Designing a helical minibinder against a cyanobacterial VapC45 PIN-like domain

The surface this binder covers on the VapC45 PIN like domain-containing protein from Cyanophyceae combines strands bearing lysines and aromatic rings, loops rich in polar side chains, and helical segments that expose leucine and glutamine. The binder has 70 residues and lays two helices across it. Both the structures and the direction of each binding change come from computation, with no measurement to confirm them.

Target sequence: MGFNHIYFIDRALGKSVGEALQKLGVKVEFHHQHFAPDSPDIEWLPIVSQREWIVLTKDKNIGRNLLEIKAIASSNAKVFTLVSGNLNTAQMINIFVRVIQKIDNFSTNNQAPFIAKIYKDATVKLWKNHNQLNQL

Starting binder: QSIEVILMLIKDLLEAINEFIEEIKDIIEEAQQSGSSNEETIKKLRKAAKEYIKSLIAQLKMIQEVIKQQ

The two are predicted to dock like this:
Amino acid sequence: MGFNHIYFIDRALGKSVGEALQKLGVKVEFHHQHFAPDSPDIEWLPIVSQREWIVLTKDKNIGRNLLEIKAIASSNAKVFTLVSGNLNTAQMINIFVRVIQKIDNFSTNNQAPFIAKIYKDATVKLWKNHNQLNQL
Amino acid sequence: QSIEVILMLIKDLLEAINEFIEEIKDIIEEAQQSGSSNEETIKKLRKAAKEYIKSLIAQLKMIQEVIKQQ
């Protein structure tokens, strides 16, 4: 099992998920180690994107969060977001451990920016590609 | 181009409705399986509805802004 990318763990996802991925040999960076808790997405997303870090986050309302979508697009970011609500930490860890190889392969095969959704059944689906994001 | 953006935003609106329905189903199913209190279940449902309504308003404003720029 090999991983080709560095994953940036947003605060919304929590440290426990990132730590579980580290135990699998995944290279991980945490939002809290690099940015203040109130740092706006528009300020840190470009930095993370320039470093070629792939964002892992949780936002069950991403399809309804236009400001975040625009920030991802303008930052040229690669973002995977867990969209299923009502999950505890153990459930989130289980999902991310199950999908991380798919995510790594997906990141290699898709150009920035994109937003992909992660579901509780461990499926990963492209939601918006670079053309769609750049139209917004 | 503008038509494509409007259609994409309408599709997002419809998808959000389906995701909200699935979230409501999940909350009810978990309550039935775990024996969660009615009060706890109602709190989760109310929170989900509030978040959905806020998001719906934001989506409608975006569609309105795109139309206005025509």

The first helix of the binder presents a row of acidic residues to target Lys60, Lys117, Lys120 and Lys128, while the second rests Met62 on target Leu66. Each variant is built from the best design so far and compared with it, and every edit is to the binder.

The first variant has aspartate in place of Glu15, leucine in place of Ala16 and tyrosine in place of Gln59, and predicted binding is essentially unchanged. The shorter Asp15 gives up a salt bridge to target Lys117 and a hydrogen bond to target Trp127. On the second helix, Tyr59 settles against target Gly63 and Arg64, which glutamine only grazed, while Leu16 makes no lasting contact. Gains and losses may cancel, and the starting design stays.

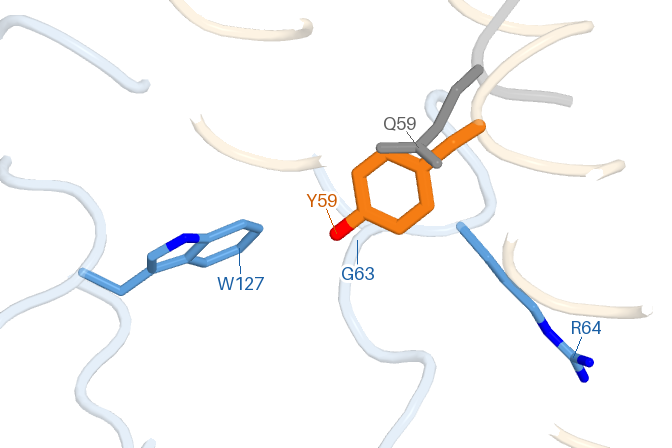
Tyrosine (orange) in place of Gln59 (gray), with target Gly63, Arg64 and Trp127 in blue. In every panel, a dashed line is a polar contact in that particular model; some don't hold up in repeat predictions, and the text doesn't count them.

With serine in place of Met8, the modelled interface holds about level. Methionine lies against target Lys128, Gln132 and Leu136, whereas the small hydroxyl side chain only hydrogen-bonds to Lys128. A new salt bridge from binder Glu19 to target Arg64 may help offset the lost packing. The edit is not kept.

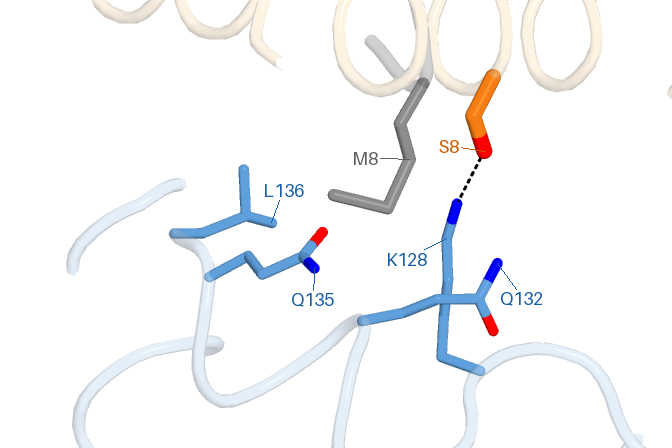
Serine in place of Met8, near target Lys128, Gln132, Gln135 and Leu136.

Leucine in place of Glu30 brings no clear predicted gain or loss. Leucine cannot reproduce the hydrogen bond to target Asn86, and the binder settles differently: its salt bridges to target Lys60 and Lys120 go, while Glu19 and Glu23 find partners among target Asn61, Gly63 and Arg64. One set of contacts seems to substitute for another, and Glu30 stays.

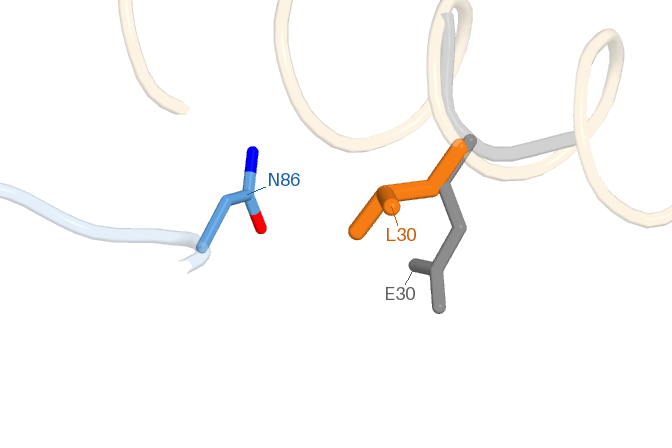
Leucine in place of Glu30 near target Asn86, with the old binder laid onto the new pose.

Arginine in place of Ile27 leaves predicted binding about where it was. The longer side chain lies against target Asn86, which isoleucine hardly reached. Elsewhere, binder Glu19 pairs with target Arg64, but Glu23 and Glu51 lose their salt bridges to target Lys60. This apparently even trade is not carried forward.

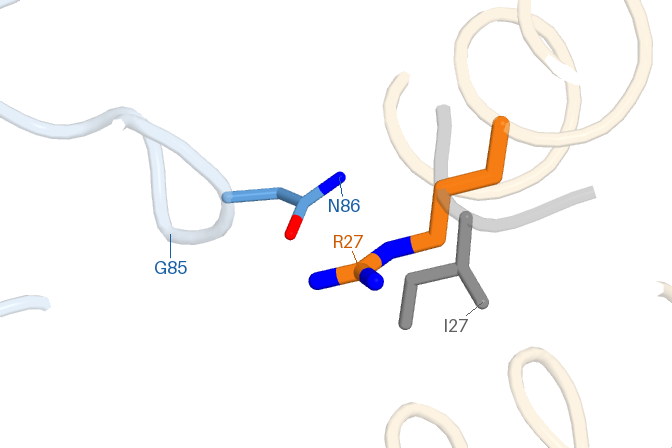
Arginine in place of Ile27, beside target Gly85 and Asn86.

Next come phenylalanine in place of Met8, aspartate in place of Glu30, lysine in place of Tyr52 and asparagine in place of Gln59, for a large predicted loss. The binder can no longer be placed reliably, so its new contacts are unknown. A rigid ring may fit poorly where methionine lay against target Lys128, Gln132 and Leu136, and aspartate may fall short of target Asn86, but neither edit is isolated.

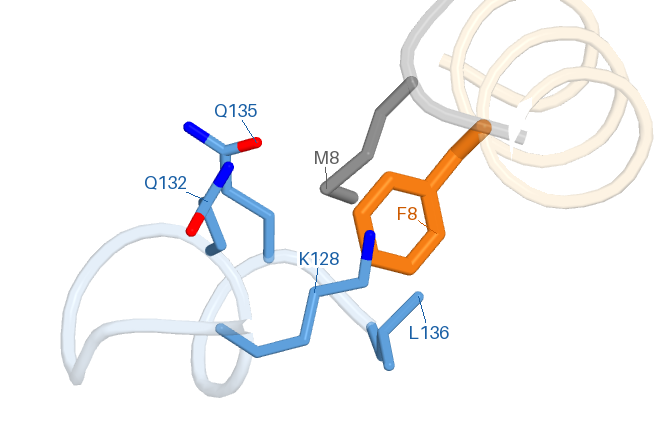
Phenylalanine in place of Met8, with target Lys128, Gln132, Gln135 and Leu136.

Isoleucine in place of Glu15 improves predicted binding. This first-helix position loses its salt bridge to target Lys117 and its hydrogen bond to target Trp127, and isoleucine only brushes those residues. The contacts do not explain the gain, although it does show that a plausible salt bridge need not be a net benefit. This becomes the best design so far.

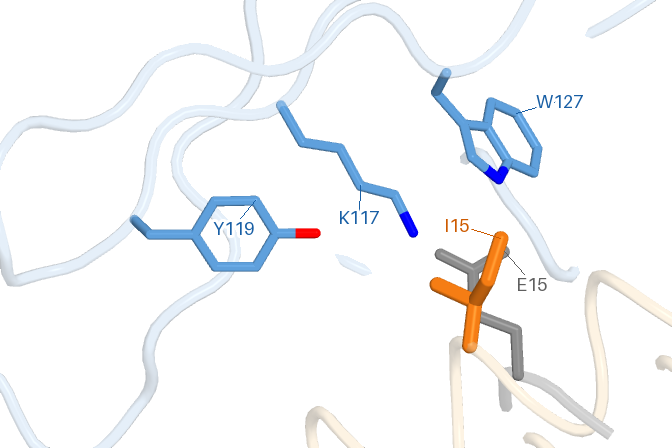
Isoleucine in place of Glu15, facing target Lys117, Tyr119 and Trp127.

Leucine in place of Met62 makes little predicted difference. Methionine reaches from the second helix to target Arg64, Asn65 and Leu66, while the shorter, branched leucine retains only Leu66. That hydrophobic contact may be enough here. Met62 stays.

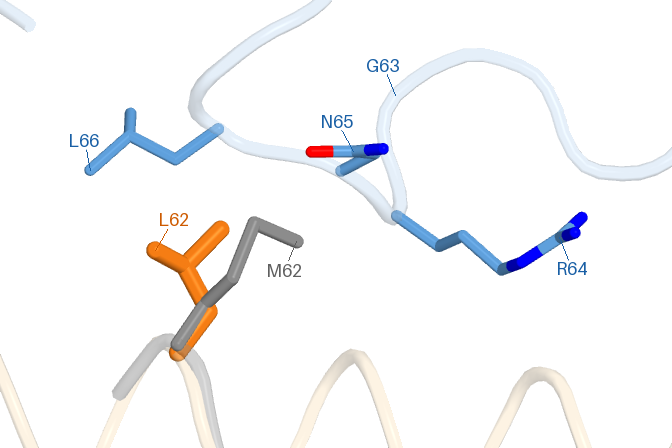
Leucine in place of Met62, near target Gly63, Arg64, Asn65 and Leu66.

With leucine in place of Ile28, alanine in place of Lys68 and arginine in place of Gln69, the modelled interface improves. Positions 28 and 68 make no lasting target contact before or after. Arg69, near the end of the binder, hydrogen-bonds to the backbone of target Leu136 where glutamine had no partner, though it also approaches the like charge of target Lys70. The new bond could contribute, but the edits are not separated. All three go into the best design so far.

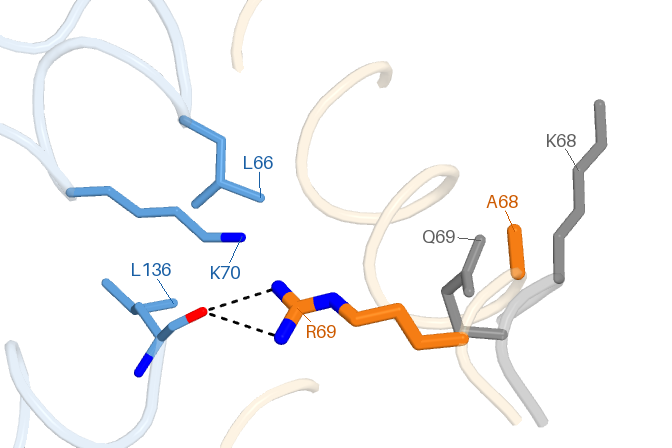
Arginine in place of Gln69 and alanine in place of Lys68, with target Leu66, Lys70 and Leu136.

Proline in place of Leu9, lysine in place of Glu19, aspartate in place of Glu30 and phenylalanine in place of Glu51 are together expected to hurt badly. No dependable binding arrangement emerges. Leu9 had rested on target Leu136, and proline tends to break a helix. Glu19 had contacted target Val83 and bonded to target Lys117 and Tyr119, so lysine would turn a charge attraction into repulsion. Either could matter, as could the other edits.

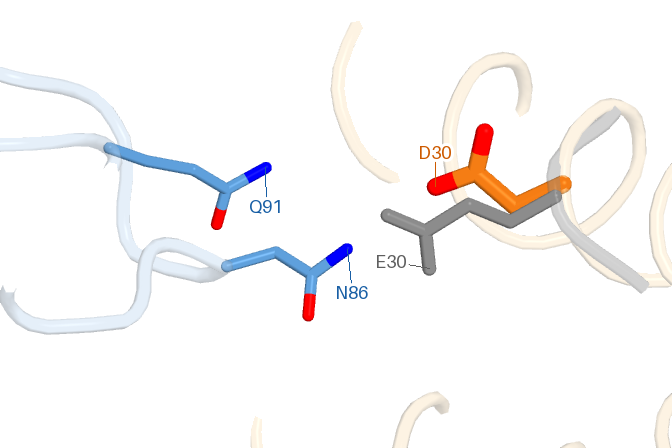
Aspartate in place of Glu30 near target Asn86 and Gln91, with the variant laid onto the earlier design's pose.

The following variant has serine in place of Asp12, serine in place of Lys44, proline in place of Lys54 and lysine in place of Arg69, and predicted binding is sharply reduced. Its position on the target is uncertain. Serine lacks the charge with which Asp12 paired with target Lys128 while hydrogen-bonding to target Trp127. Position 54 made no lasting contact, but proline there could distort the second helix. The cause is unresolved.

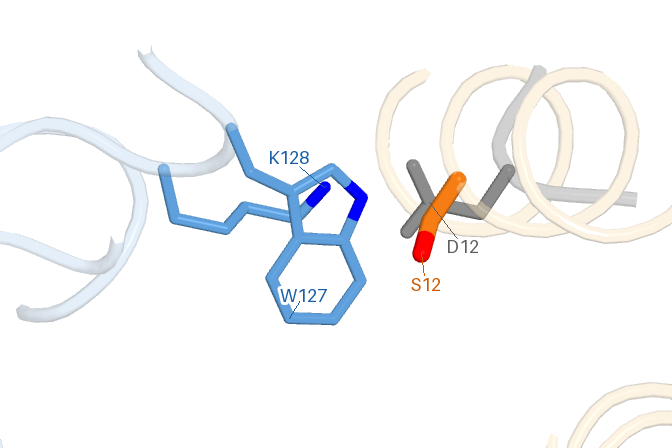
Serine in place of Asp12 near target Trp127 and Lys128, with the variant laid onto the earlier design's pose.

Glutamate in place of Ile15 gives a predicted loss. The restored acid forms salt bridges with target Lys117 and Lys125 and a hydrogen bond to target Trp127, while binder Glu19 stops resting against Lys117. The two glutamates may compete for that lysine, though the contacts alone do not settle it. Ile15 stays.

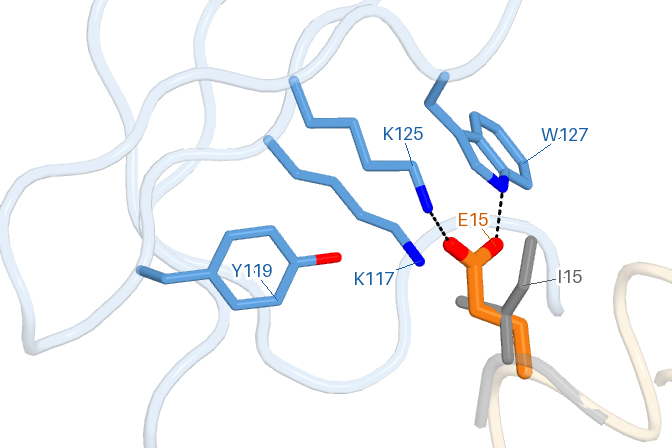
Glutamate in place of Ile15, with target Lys117, Tyr119, Lys125 and Trp127.

With leucine in place of Ile3, threonine in place of Val5 and glutamate in place of Ile15, the modelled interface deteriorates. Position 3 stays out of contact, and Thr5 only skims target Gln135, where valine sat snugly. Glu15 bonds to target Lys117, Tyr119 and Trp127, but binder Asp12 loses its hydrogen bond to Trp127. Since Glu15 alone is unfavorable in this background, it may account for the result.

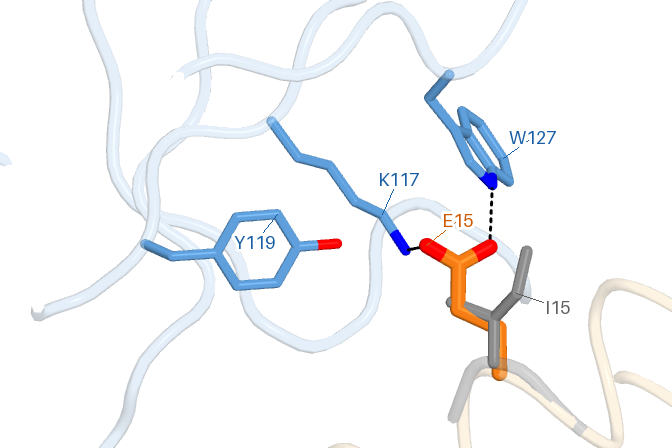
Glutamate in place of Ile15, beside target Lys117, Tyr119 and Trp127.

Leucine in place of Ala58 leaves predicted binding much the same. Alanine scarcely reached target Arg64, whereas the larger leucine lies against target Asn61, and nearby binder Ser55 gains a hydrogen bond to that asparagine. There seems to be room for the extra bulk, but it brings no clear benefit here and is not kept.

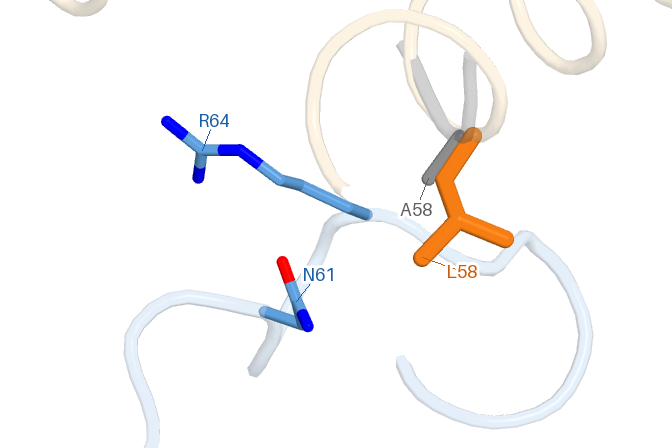
Leucine in place of Ala58, near target Asn61 and Arg64.

Combining glutamate in place of Ile15, serine in place of Asp26, serine in place of Ala48 and methionine in place of Arg69 reduces predicted binding. Glu15 again bonds to target Lys117, Tyr119 and Trp127. Ser26 trades a salt bridge to target Lys120 for hydrogen bonds to that lysine and target Asn86, and Ser48 has no partner. Met69 cannot keep the hydrogen bond to the backbone of target Leu136, and binder Leu9 loses contact with Leu136 too. Several changes could share in the loss.

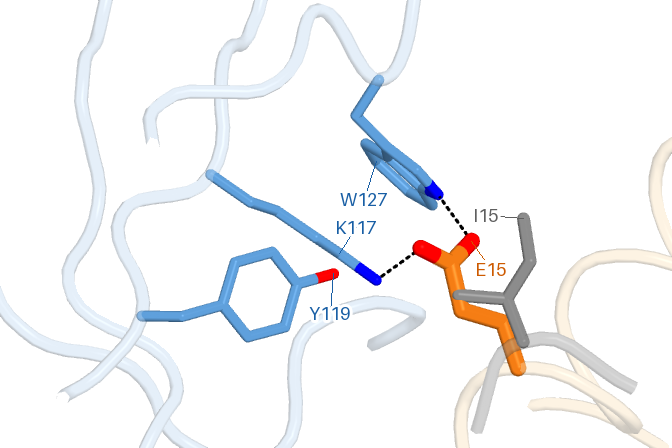
Glutamate in place of Ile15, shown with target Lys117, Tyr119 and Trp127.

Glutamate in place of Ile15, lysine in place of Gln32 and leucine in place of Met62 produce a large predicted loss. Glu15 bonds to target Lys117 and Trp127, Lys32 stays clear of the target, and Leu62 keeps target Leu66 but gives up target Asn65 and Ile69. The binder moves, gaining contacts with target Arg64 while Asp12 leaves target Trp127 and Leu9 leaves target Leu136. Leu62 was tolerated alone in an earlier design, so its effect may depend on the surrounding sequence.

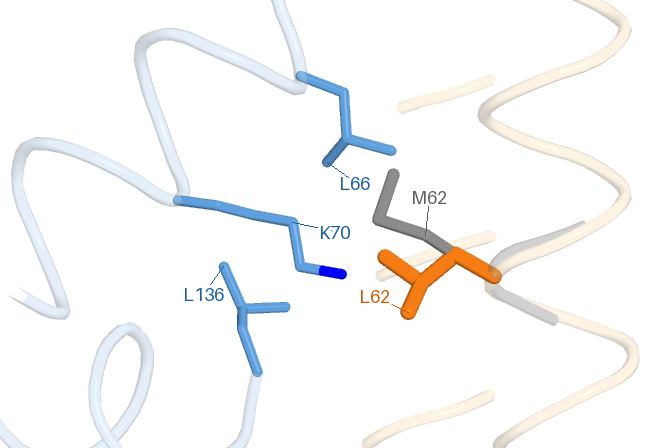
Leucine in place of Met62 near target Leu66, Lys70 and Leu136, with the old binder laid onto the new pose.

Another variant carries phenylalanine in place of Val5, phenylalanine in place of Glu19, isoleucine in place of Glu30 and glutamate in place of Met62, and the modelled interface deteriorates severely. No trustworthy placement is found. Phe5 adds bulk where valine met target Gln135, and Phe19 and Ile30 cannot make the former polar bonds to target Lys117, Tyr119 and Asn86. Glu62 would bring a charge to target Leu66 and Ile69. These mismatches may add up.

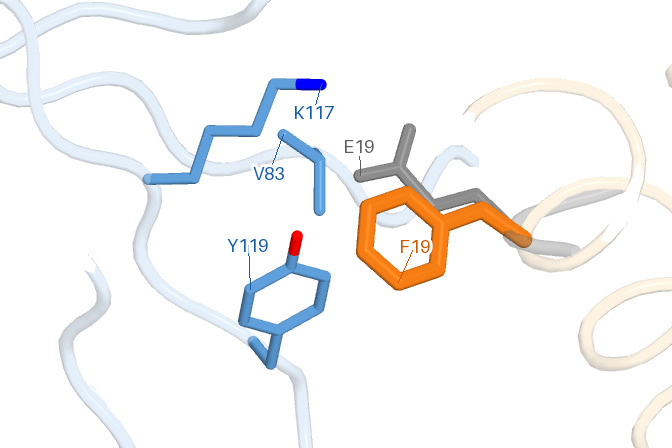
Phenylalanine in place of Glu19 near target Val83, Lys117 and Tyr119, with the variant laid onto the earlier design's pose.

With valine in place of Glu30, proline in place of Glu51, arginine in place of Lys54 and glutamate in place of Met62, predicted binding falls steeply. Again the binder has no well-defined position. Positions 51 and 54 had little or no target contact, and valine removes the group that bonded to target Asn86. Proline within the second helix and an acid facing hydrophobic target Leu66 and Ile69 are plausible causes, though neither is tested alone.

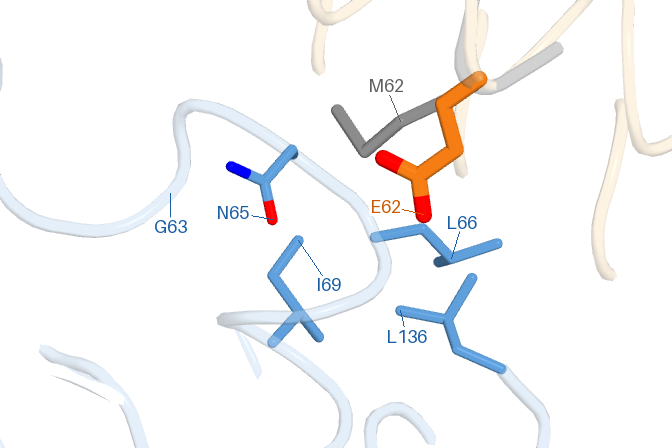
Glutamate in place of Met62 near target Asn65, Leu66, Ile69 and Leu136, with the variant laid onto the earlier design's pose.

Glutamate in place of Ile15, arginine in place of Lys25, leucine in place of Ser36 and leucine in place of Ala58 give a predicted gain. Glu15 pairs with target Lys117 and Lys125 and hydrogen-bonds to target Tyr119 and Trp127, while Leu58 rests on target Asn61. Binder Lys44, Ser55 and Met62 gain contacts with target Asn86, Asn61 and Leu136 respectively, though Val5 leaves target Gln135. Neither Arg25 nor Leu36, in the connecting loop, holds a target contact. Alone, Glu15 was unfavorable and Leu58 neutral, so the gain cannot be assigned to one edit. All four are kept.

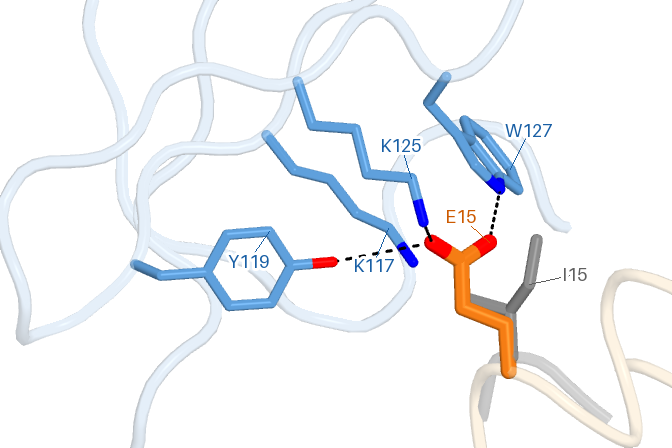
Glutamate in place of Ile15, among target Lys117, Tyr119, Lys125 and Trp127.

That variant is the best overall, with a confidently modelled interface and predicted binding far better than at the start. It differs from the starting binder by Arg25, Leu28, Leu36, Leu58, Ala68 and Arg69.

Final binder: QSIEVILMLIKDLLEAINEFIEEIRDILEEAQQSGLSNEETIKKLRKAAKEYIKSLILQLKMIQEVIARQ

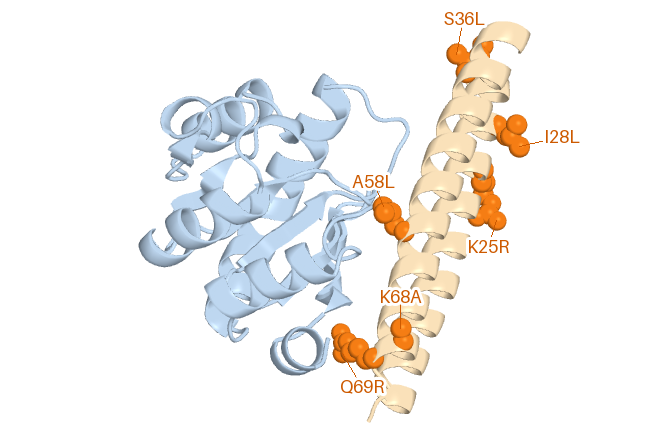
The final complex, with the target pale blue, the binder pale orange and the side chains that differ from the start as orange spheres.

The predictions favor an acidic first helix along this lysine-rich surface: binder Asp12 at target Trp127 and Lys128, Glu19 at target Lys117 and Tyr119, Glu23 at target Lys60 and Asp26 at target Lys120. These contacts mark the best design, but none of those residues is varied alone. Binder position 15 depends on context, with isoleucine preferred in direct comparisons and glutamate present in the best combination.

The best model also places hydrophobic binder Met8, Leu9 and Met62 around target Leu136, with Met62 reaching target Leu66 and Ile69 and Arg69 bonding to the Leu136 backbone. Polar binder Glu30, Lys44 and Ser55 meet the target's loop asparagines. There is some latitude, since Ser8, Arg27, Leu30 and Leu62 are each tolerated as single binder edits.

The predictions argue for avoiding proline within the helices, an acid at binder position 62 and loss of the acids at 12 and 19, although each appears only alongside other edits. They also favor judging a combination as a whole, because extra salt bridges do not reliably improve the modelled interface.